Biochemist: The target is the endolytic peptidoglycan transglycosylase RlpA from Acetobacteraceae.

Target sequence: MNQAAAAERKAATQQQPQRAQQAKPQRGKASYYAPKFNGRRMANGRPFNPNANNAAHKTLPLGTTAQVTNLQNGRTAEVKVEDRGPFVPGRVIDVSPRTAEQLGMKREGTVPVEVRPLQVPDRDERVAAR

Starting minibinder: DDAELERAMAAFLRRLEAGEESREAIARSFARFYKRNRRRLGRSALGFQFERFLHSVFTPREYDRLMRE

Predicted starting complex, target first:
């Protein structure tokens, strides 16, 4: 109806909840951070904590929470994207050692996963994240 | 100078994303650059991101040798 400017707004329009929900699940490999990196500065400026739910992703906004499912065993964990990378073809996320334990992946080191974004922070929240 | 480091790291990331070079070749190139600039990169988020990249290419032993040398 109010779709006059429409062609472009149509791409972005009334389907906004669908597009937010279609911050689509990604499939690929996950690995986990080496524990020796405790305290190193992540992309959001905070220190990496091996016992927290820190995660690295190439493109999801910093502060995004996501569900990670280990496709080999069905285990899931919730993570917060606080860092960038990994920069390895086929890898979509690096998780903390604690999250790797929750996912049952520490022995294998690398497992196939699905990453499903749950909540993406607003622009104001991203600016405030220090 | 920090802007120069950020541009250089962005160029390395662009090379990785292009997929036209081996990751190992890029990683060796980056490790030399990193070591020349490690005082500036060693505690930065950019340096950490690239260190994790190096860990994804090299075994822990190889990484330790590469970064020490």
């Amino acid at each position: 109806m109010n779709q006059a400017a429409a062609a472009e707004r149509k791409a972005a329009t009334q389907q906004q909840p669908q597009r937010a929900q279609q911050a689509k699940p990604q499939r690929g490999k996950a690995s986990y951070y080496a524990p020796k990196f405790n305290g190193r500065r992540m992309a959001n400026g905070r220190p990496f904590n091996p016992n927290a739910n820190n995660a690295a992703h190439k493109t999801l906004p910093l502060g995004t929470t996501a569900q990670v499912t280990n496709l080999q065993n069905g285990r899931t964990a919730e993570v917060k994207v606080e860092d960038r990378g990994p920069f390895v073809p086929g890898r979509v996320i690096d998780v903390s050692p604690r999250t790797a334990e929750q996912l049952g992946m520490k022995r294998e080191g690398t497992v196939p996963v699905e990453v499903r974004p749950l909540q993406v922070p607003d622009r104001d929240e991203r600016v405030a994240a220090r | 100078d920090d802007a120069e480091l950020e541009r250089a790291m962005a160029a390395f990331l662009r090379r990785l994303e292009a997929g036209e070079e081996s990751r190992e070749a890029i990683a060796r190139s980056f490790a030399r650059f990193y070591k020349r600039n490690r005082r500036r990169l060693g505690r930065s988020a950019l340096g950490f991101q690239f260190e994790r990249f190096l860990h994804s290419v090299f075994t822990p032993r190889e990484y330790d040798r590469l970064m020490r040398e």

Structural biologist: Every structure and binding outcome here is a computer prediction, not a measurement.

Biochemist: Is mutating the binder's arginine 23 to glutamate and phenylalanine 53 to leucine predicted to improve on the starting design?

Structural biologist: No, it is a step backward. Position 23, in helix 2, only grazes the target either way. In helix 3, Leu53 still touches the target's Phe87, but perhaps less snugly than an aromatic ring does.

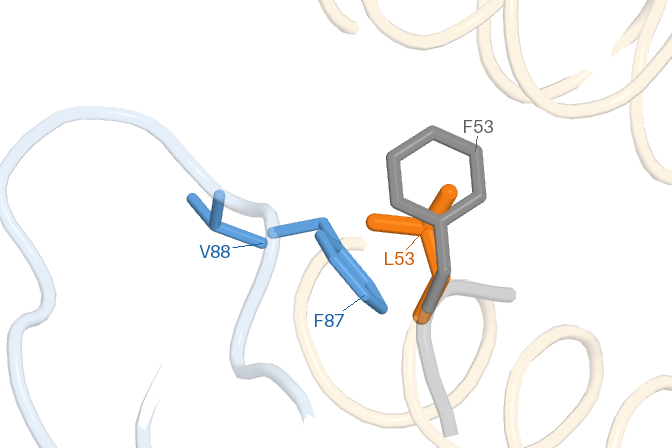
Phenylalanine 53 to leucine near the target's Phe87 and Val88, with old side chains gray, new ones orange and target residues blue. Throughout, dashed lines are the polar contacts of just the one model drawn; the discussion ignores those that don't recur across predictions.

Biochemist: Is predicted binding worse with methionine 9 to phenylalanine, arginine 23 to glutamate and serine 56 to aspartate?

Structural biologist: No, it is better, and this becomes the running best. Phe9 gives helix 1 a new contact with the target's Phe87. In helix 3, Ser56 scarcely reached the target, whereas Asp56 meets its Val88 and forms a salt bridge with its Arg91, despite nearby Asp94. Either gain could matter; Glu23 stays peripheral.

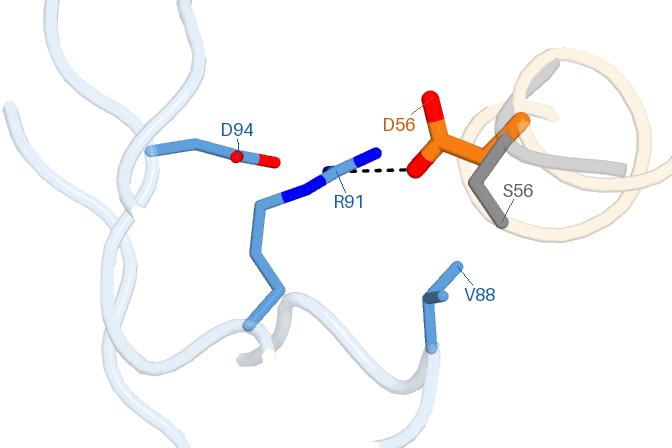
Serine 56 to aspartate near the target's Val88, Arg91 and Asp94.

Biochemist: Would you keep or drop glutamine 49 to histidine with aspartate 56 to alanine?

Structural biologist: Drop it; predicted binding suffers badly, and no reliable pose emerges. Gln49, in helix 3, lay against the target's Phe87. Alanine cannot pair with the target's Arg91, which may contribute.

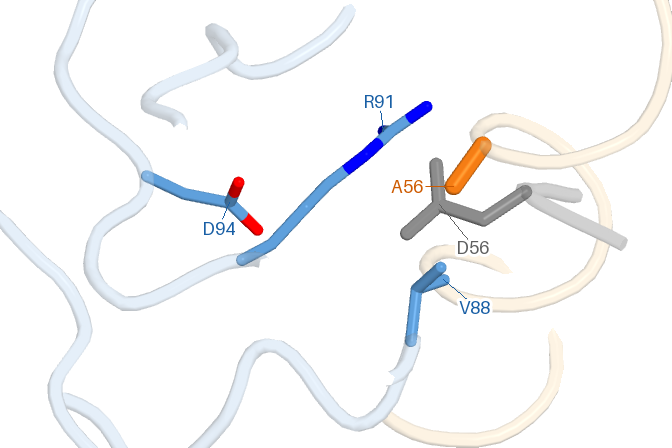
Aspartate 56 to alanine near the target's Val88, Arg91 and Asp94.

Biochemist: Should arginine 52 to tyrosine with histidine 55 to tryptophan improve on the running best?

Structural biologist: No, the prediction is worse. Arg52, in helix 3, formed salt bridges with the target's Asp83 and Asp94 and a hydrogen bond to its Arg84 backbone. Of these polar links, tyrosine offers only a hydrogen bond to Asp94. Trp55 reaches beyond the target's Phe37 to Ala34 and Lys36, apparently without compensating.

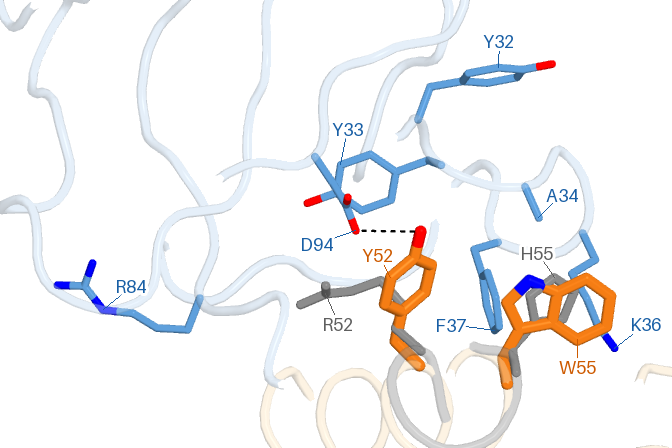
Arginine 52 to tyrosine and histidine 55 to tryptophan near the target's Lys36, Phe37, Arg84 and Asp94.

Biochemist: Do leucine 13 to tryptophan, serine 44 to proline and histidine 55 to isoleucine weaken predicted binding?

Structural biologist: Yes, greatly, leaving no dependable pose. Leu13, in helix 1, touched the target's Phe87, and His55 its Phe37. Tryptophan might crowd the interface, or proline distort the loop before helix 3.

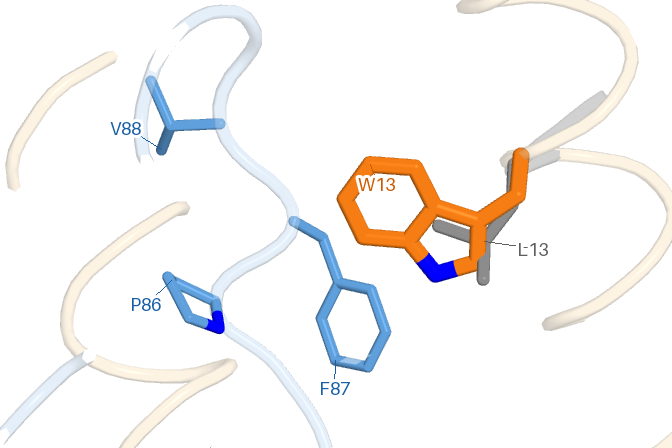
Leucine 13 to tryptophan, overlaid on the earlier pose, near the target's Pro86, Phe87 and Val88.

Biochemist: Keep or drop arginine 52 to tyrosine with valine 57 to leucine?

Structural biologist: Drop it; predicted binding falls sharply, and placement is uncertain. Val57 only brushed the target's Val88. Losing Arg52's charge is again a suspect, though leucine may add to the damage.

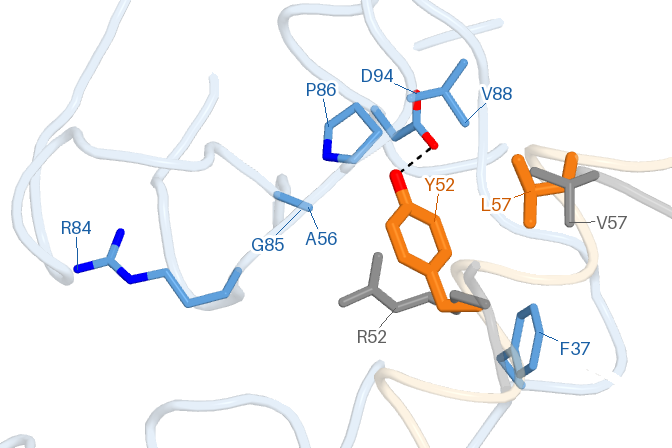
Arginine 52 to tyrosine and valine 57 to leucine near the target's Phe37, Arg84, Val88 and Asp94.

Biochemist: Is leucine 13 to isoleucine with threonine 59 to serine a predicted improvement?

Structural biologist: Yes, and both carry forward. Ile13 touches the target's Phe87 as leucine did, and loop position 59 has no lasting contact either way. Isoleucine's branching may fit better, but the contacts don't explain the gain.

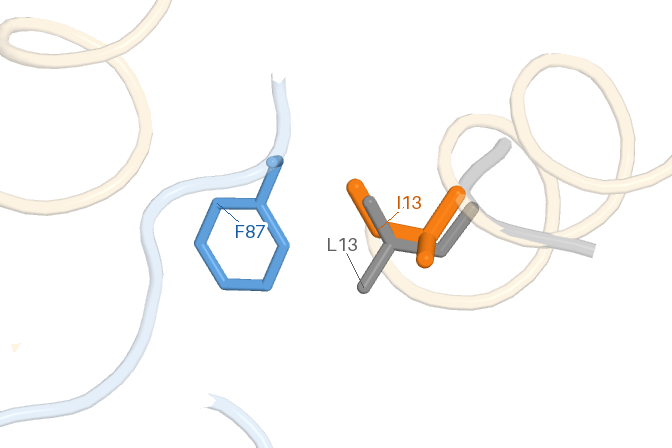
Leucine 13 to isoleucine beside the target's Phe87.

Biochemist: Is the binder expected to be worse with arginine 43 to histidine and alanine 45 to glycine?

Structural biologist: Yes, far worse. The loop's Arg43 sat near the target's like-charged Arg40, so replacing it might seem helpful. But His43 and Gly45 only skim the target's Arg41, where Ala45 had nestled. Glycine may also loosen the start of helix 3.

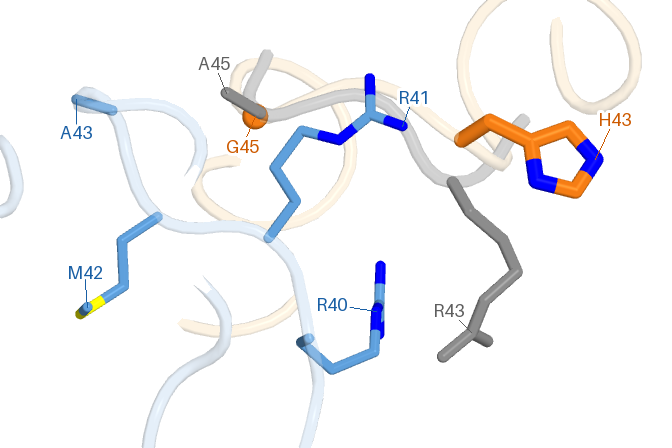
Arginine 43 to histidine and alanine 45 to glycine near the target's Arg40, Arg41 and Met42.

Biochemist: Would you keep glycine 47 to aspartate with histidine 55 to glutamine?

Structural biologist: No; predicted binding suffers heavily, without a credible pose. In helix 3, Gly47 grazed the target's Arg40 and His55 rested on its Phe37. Either substitution could be responsible.

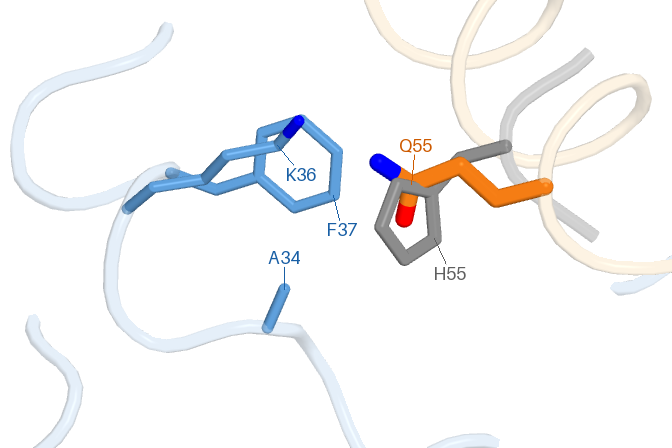
Histidine 55 to glutamine near the target's Ala34, Lys36 and Phe37.

Biochemist: Do predictions favor phenylalanine 9 to aspartate, isoleucine 13 to valine and glutamate 23 to glutamine?

Structural biologist: No, this is a large step backward, with no trustworthy pose. Phe9 and Ile13 both covered the target's Phe87, while Glu23 had settled against its Pro89. A charge and a shorter side chain probably suit that greasy ring poorly.

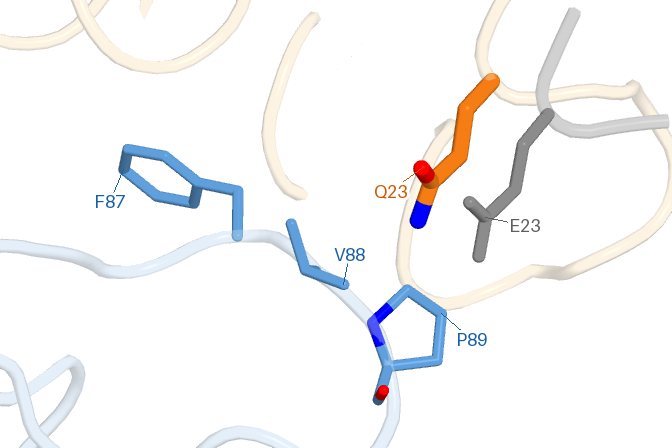
Glutamate 23 to glutamine near the target's Phe87, Val88 and Pro89.

Biochemist: Is predicted binding worse after arginine 43 to tryptophan, arginine 52 to tyrosine and phenylalanine 53 to tryptophan?

Structural biologist: Yes, much worse, and the pose is unresolved. Arg52's salt bridges are again impossible, and tryptophan may be too bulky where Phe53 met the target's Phe87 and Val88.

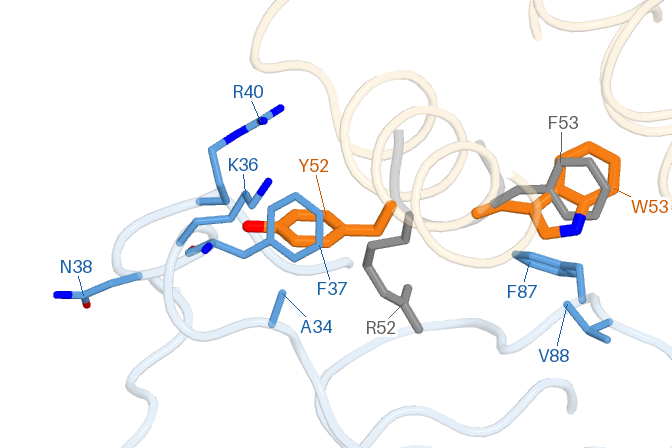
Arginine 52 to tyrosine and phenylalanine 53 to tryptophan, overlaid on the earlier pose, near the target's Phe37, Phe87 and Val88.

Biochemist: Keep or drop glutamate 17 to lysine, glutamate 51 to isoleucine and aspartate 56 to glutamate?

Structural biologist: Drop it; predicted binding declines. Position 17 stays off the interface. Ile51, in helix 3, trades a salt bridge with the target's Arg40 for contact with Phe37. Glu56 hydrogen-bonds to the target's backbone but misses Arg91, and the binder's Asp64 loses its pairing with the target's Lys36. Those charge pairs seem more valuable than their replacements.

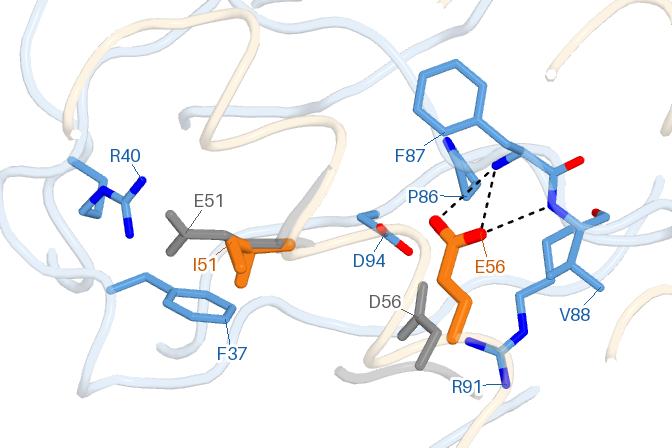
Glutamate 51 to isoleucine and aspartate 56 to glutamate near the target's Phe37, Arg40, Val88 and Arg91.

Biochemist: Is glycine 47 to alanine with glutamate 69 to glutamine expected to improve on the running best?

Structural biologist: Yes, and it takes over. Ala47 still only grazes the target's Arg40, and terminal position 69 makes no stable contact. Elsewhere, the binder's Leu16 gains the target's Pro89, and the two chains' Phe48 residues meet. Alanine may steady helix 3, though neither mutation is tested alone.

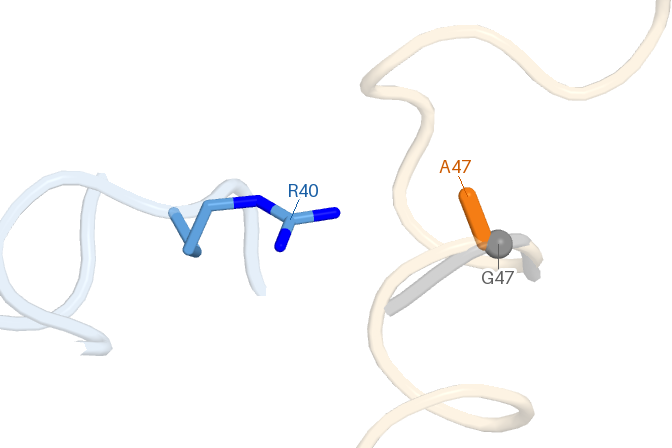
Glycine 47 to alanine beside the target's Arg40.

Biochemist: Do serine 29 to aspartate and histidine 55 to aspartate make a worse predicted binder?

Structural biologist: Yes. Position 29, in helix 2, stays clear of the target. Asp55 retains contact with the target's Phe37 and pairs with its Lys36, but the binder's Asp64 loses that same lysine, so the bridge merely moves.

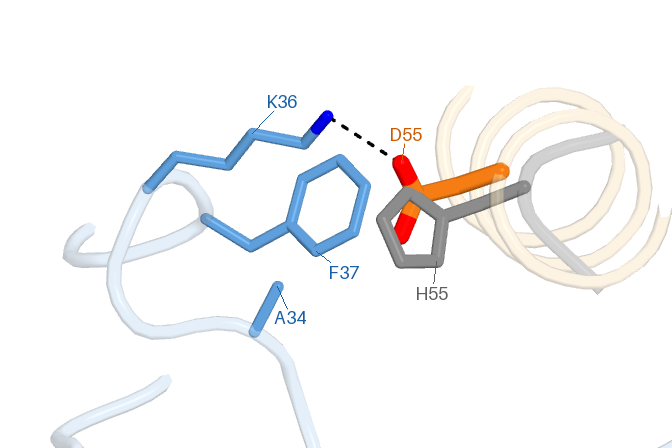
Histidine 55 to aspartate near the target's Ala34, Lys36 and Phe37.

Biochemist: Would you keep isoleucine 13 to valine with alanine 45 to lysine?

Structural biologist: No; predicted binding drops steeply. Val13 still reaches the target's Phe87, but Lys45 loses alanine's close fit against the target's Arg41, perhaps through bulk or like charge. The two Phe48 residues also separate.

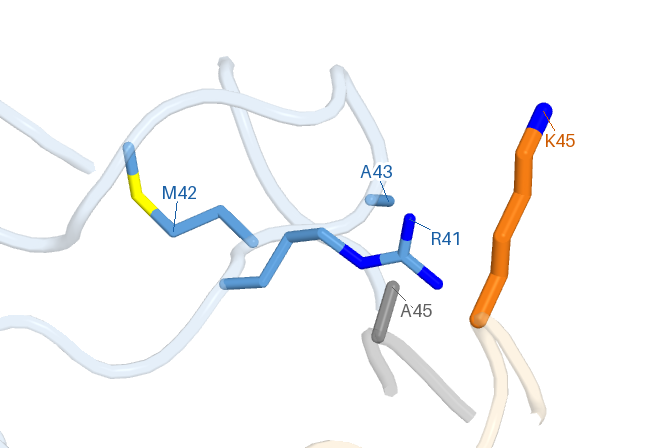
Alanine 45 to lysine near the target's Arg41, Met42 and Ala43.

Biochemist: Are arginine 43 to aspartate, phenylalanine 50 to methionine and histidine 55 to aspartate a predicted improvement?

Structural biologist: No, roughly equal, so the running best stays. Asp43 swaps an unfavorable neighbor, the target's Arg40, for a salt bridge with Arg41. Asp55 again takes the target's Lys36 from the binder's Asp64, and position 50 has no persistent contact. Gains and losses may cancel.

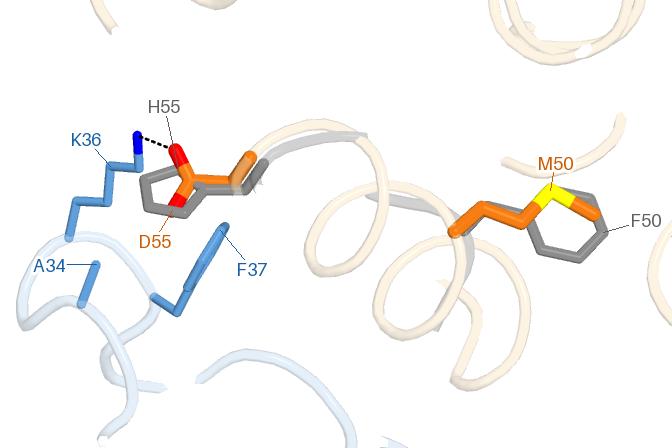
Histidine 55 to aspartate and phenylalanine 50 to methionine, with the target's Ala34, Lys36 and Phe37.

Biochemist: Is modelled binding worse with isoleucine 13 to valine and arginine 52 to threonine?

Structural biologist: Yes, by a wide margin. Val13 keeps its contact, but Thr52 hardly reaches the target, giving up Tyr33, Phe37, Asp83 and the Arg84 backbone. Arginine's length and charge both appear important, although every variant with Val13 also fares badly.

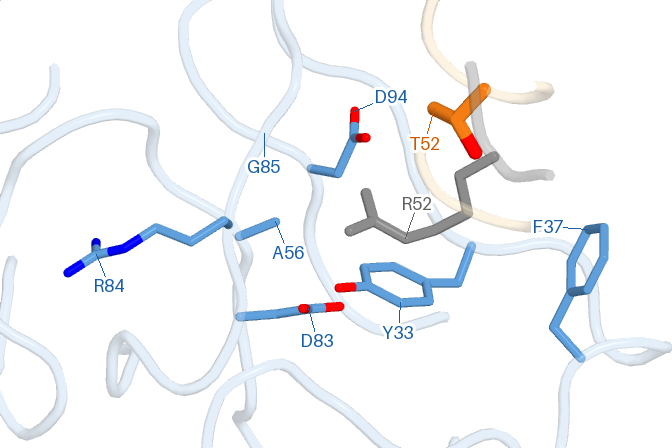
Arginine 52 to threonine near the target's Tyr33, Phe37, Asp83 and Arg84.

Biochemist: Keep or drop phenylalanine 9 to methionine with aspartate 56 to serine?

Structural biologist: Drop it; restoring these starting residues weakens predicted binding. Met9 does touch the target's Phe87 here, but Ser56 loses the Arg91 bridge and most contact with Val88. This supports the earlier pair without separating their contributions.

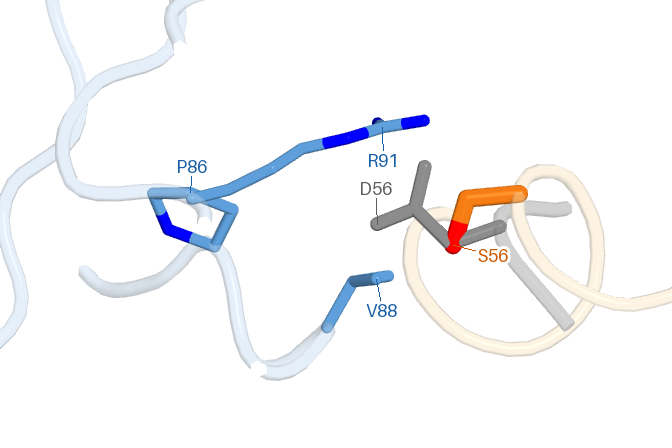
Aspartate 56 to serine near the target's Pro86, Val88 and Arg91.

Biochemist: Is isoleucine 13 to leucine with phenylalanine 48 to methionine predicted to improve things?

Structural biologist: No, it is a step backward. Leu13 still meets the target's Phe87. In helix 3, Met48 keeps the target's Tyr33, Phe37 and Arg40 but loses its Met42 and Phe48, suggesting that a ring fills this pocket better.

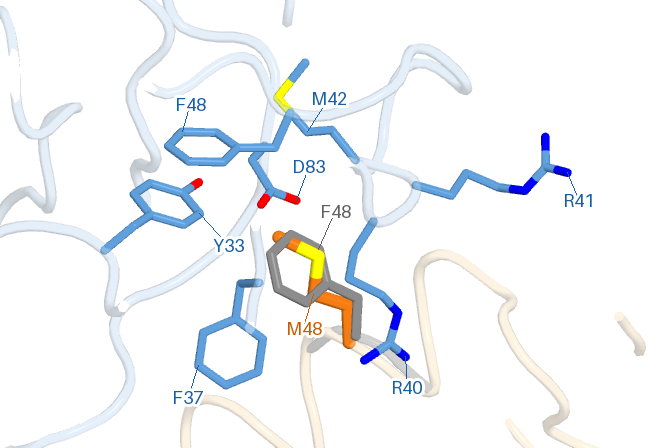
Phenylalanine 48 to methionine near the target's Tyr33, Phe37, Arg40, Met42 and Phe48.

Biochemist: Which design is best overall?

Structural biologist: The one carrying Phe9, Ile13, Glu23, Ala47, Asp56, Ser59 and Gln69. It is predicted to bind far better than the start, with a confidently modelled interface.

Final sequence: DDAELERAFAAFIRRLEAGEESEEAIARSFARFYKRNRRRLGRSALAFQFERFLHDVFSPREYDRLMRQ

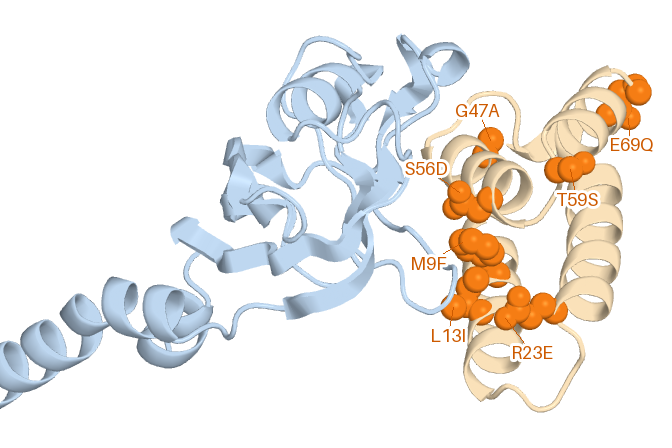
The final complex, with the target pale blue, the binder pale orange and side chains that differ from the start as orange spheres.

Biochemist: What does this target want from a binder?

Structural biologist: The predictions favor two hydrophobic patches flanked by matched charges, though mutations in groups leave individual credit uncertain. The binder's Phe9, Ile13 and Phe53 surround the target's Phe87, with Leu16 against its Pro89. The binder's Phe48 fills the pocket by the target's Tyr33, Phe37 and Met42, and His55 also rests on that Phe37.

Binder position 52 favors a long, positive arginine reaching the target's Asp83. Acidic binder residues Glu51, Asp56 and Asp64 pair with the target's Arg40, Arg91 and Lys36, respectively. Small alanines suit binder positions 45 and 47.

The predictions argue against replacing Arg52, putting charge or tryptophan against the target's Phe87, using glycine or lysine at binder position 45, and surrendering established salt bridges for other contacts.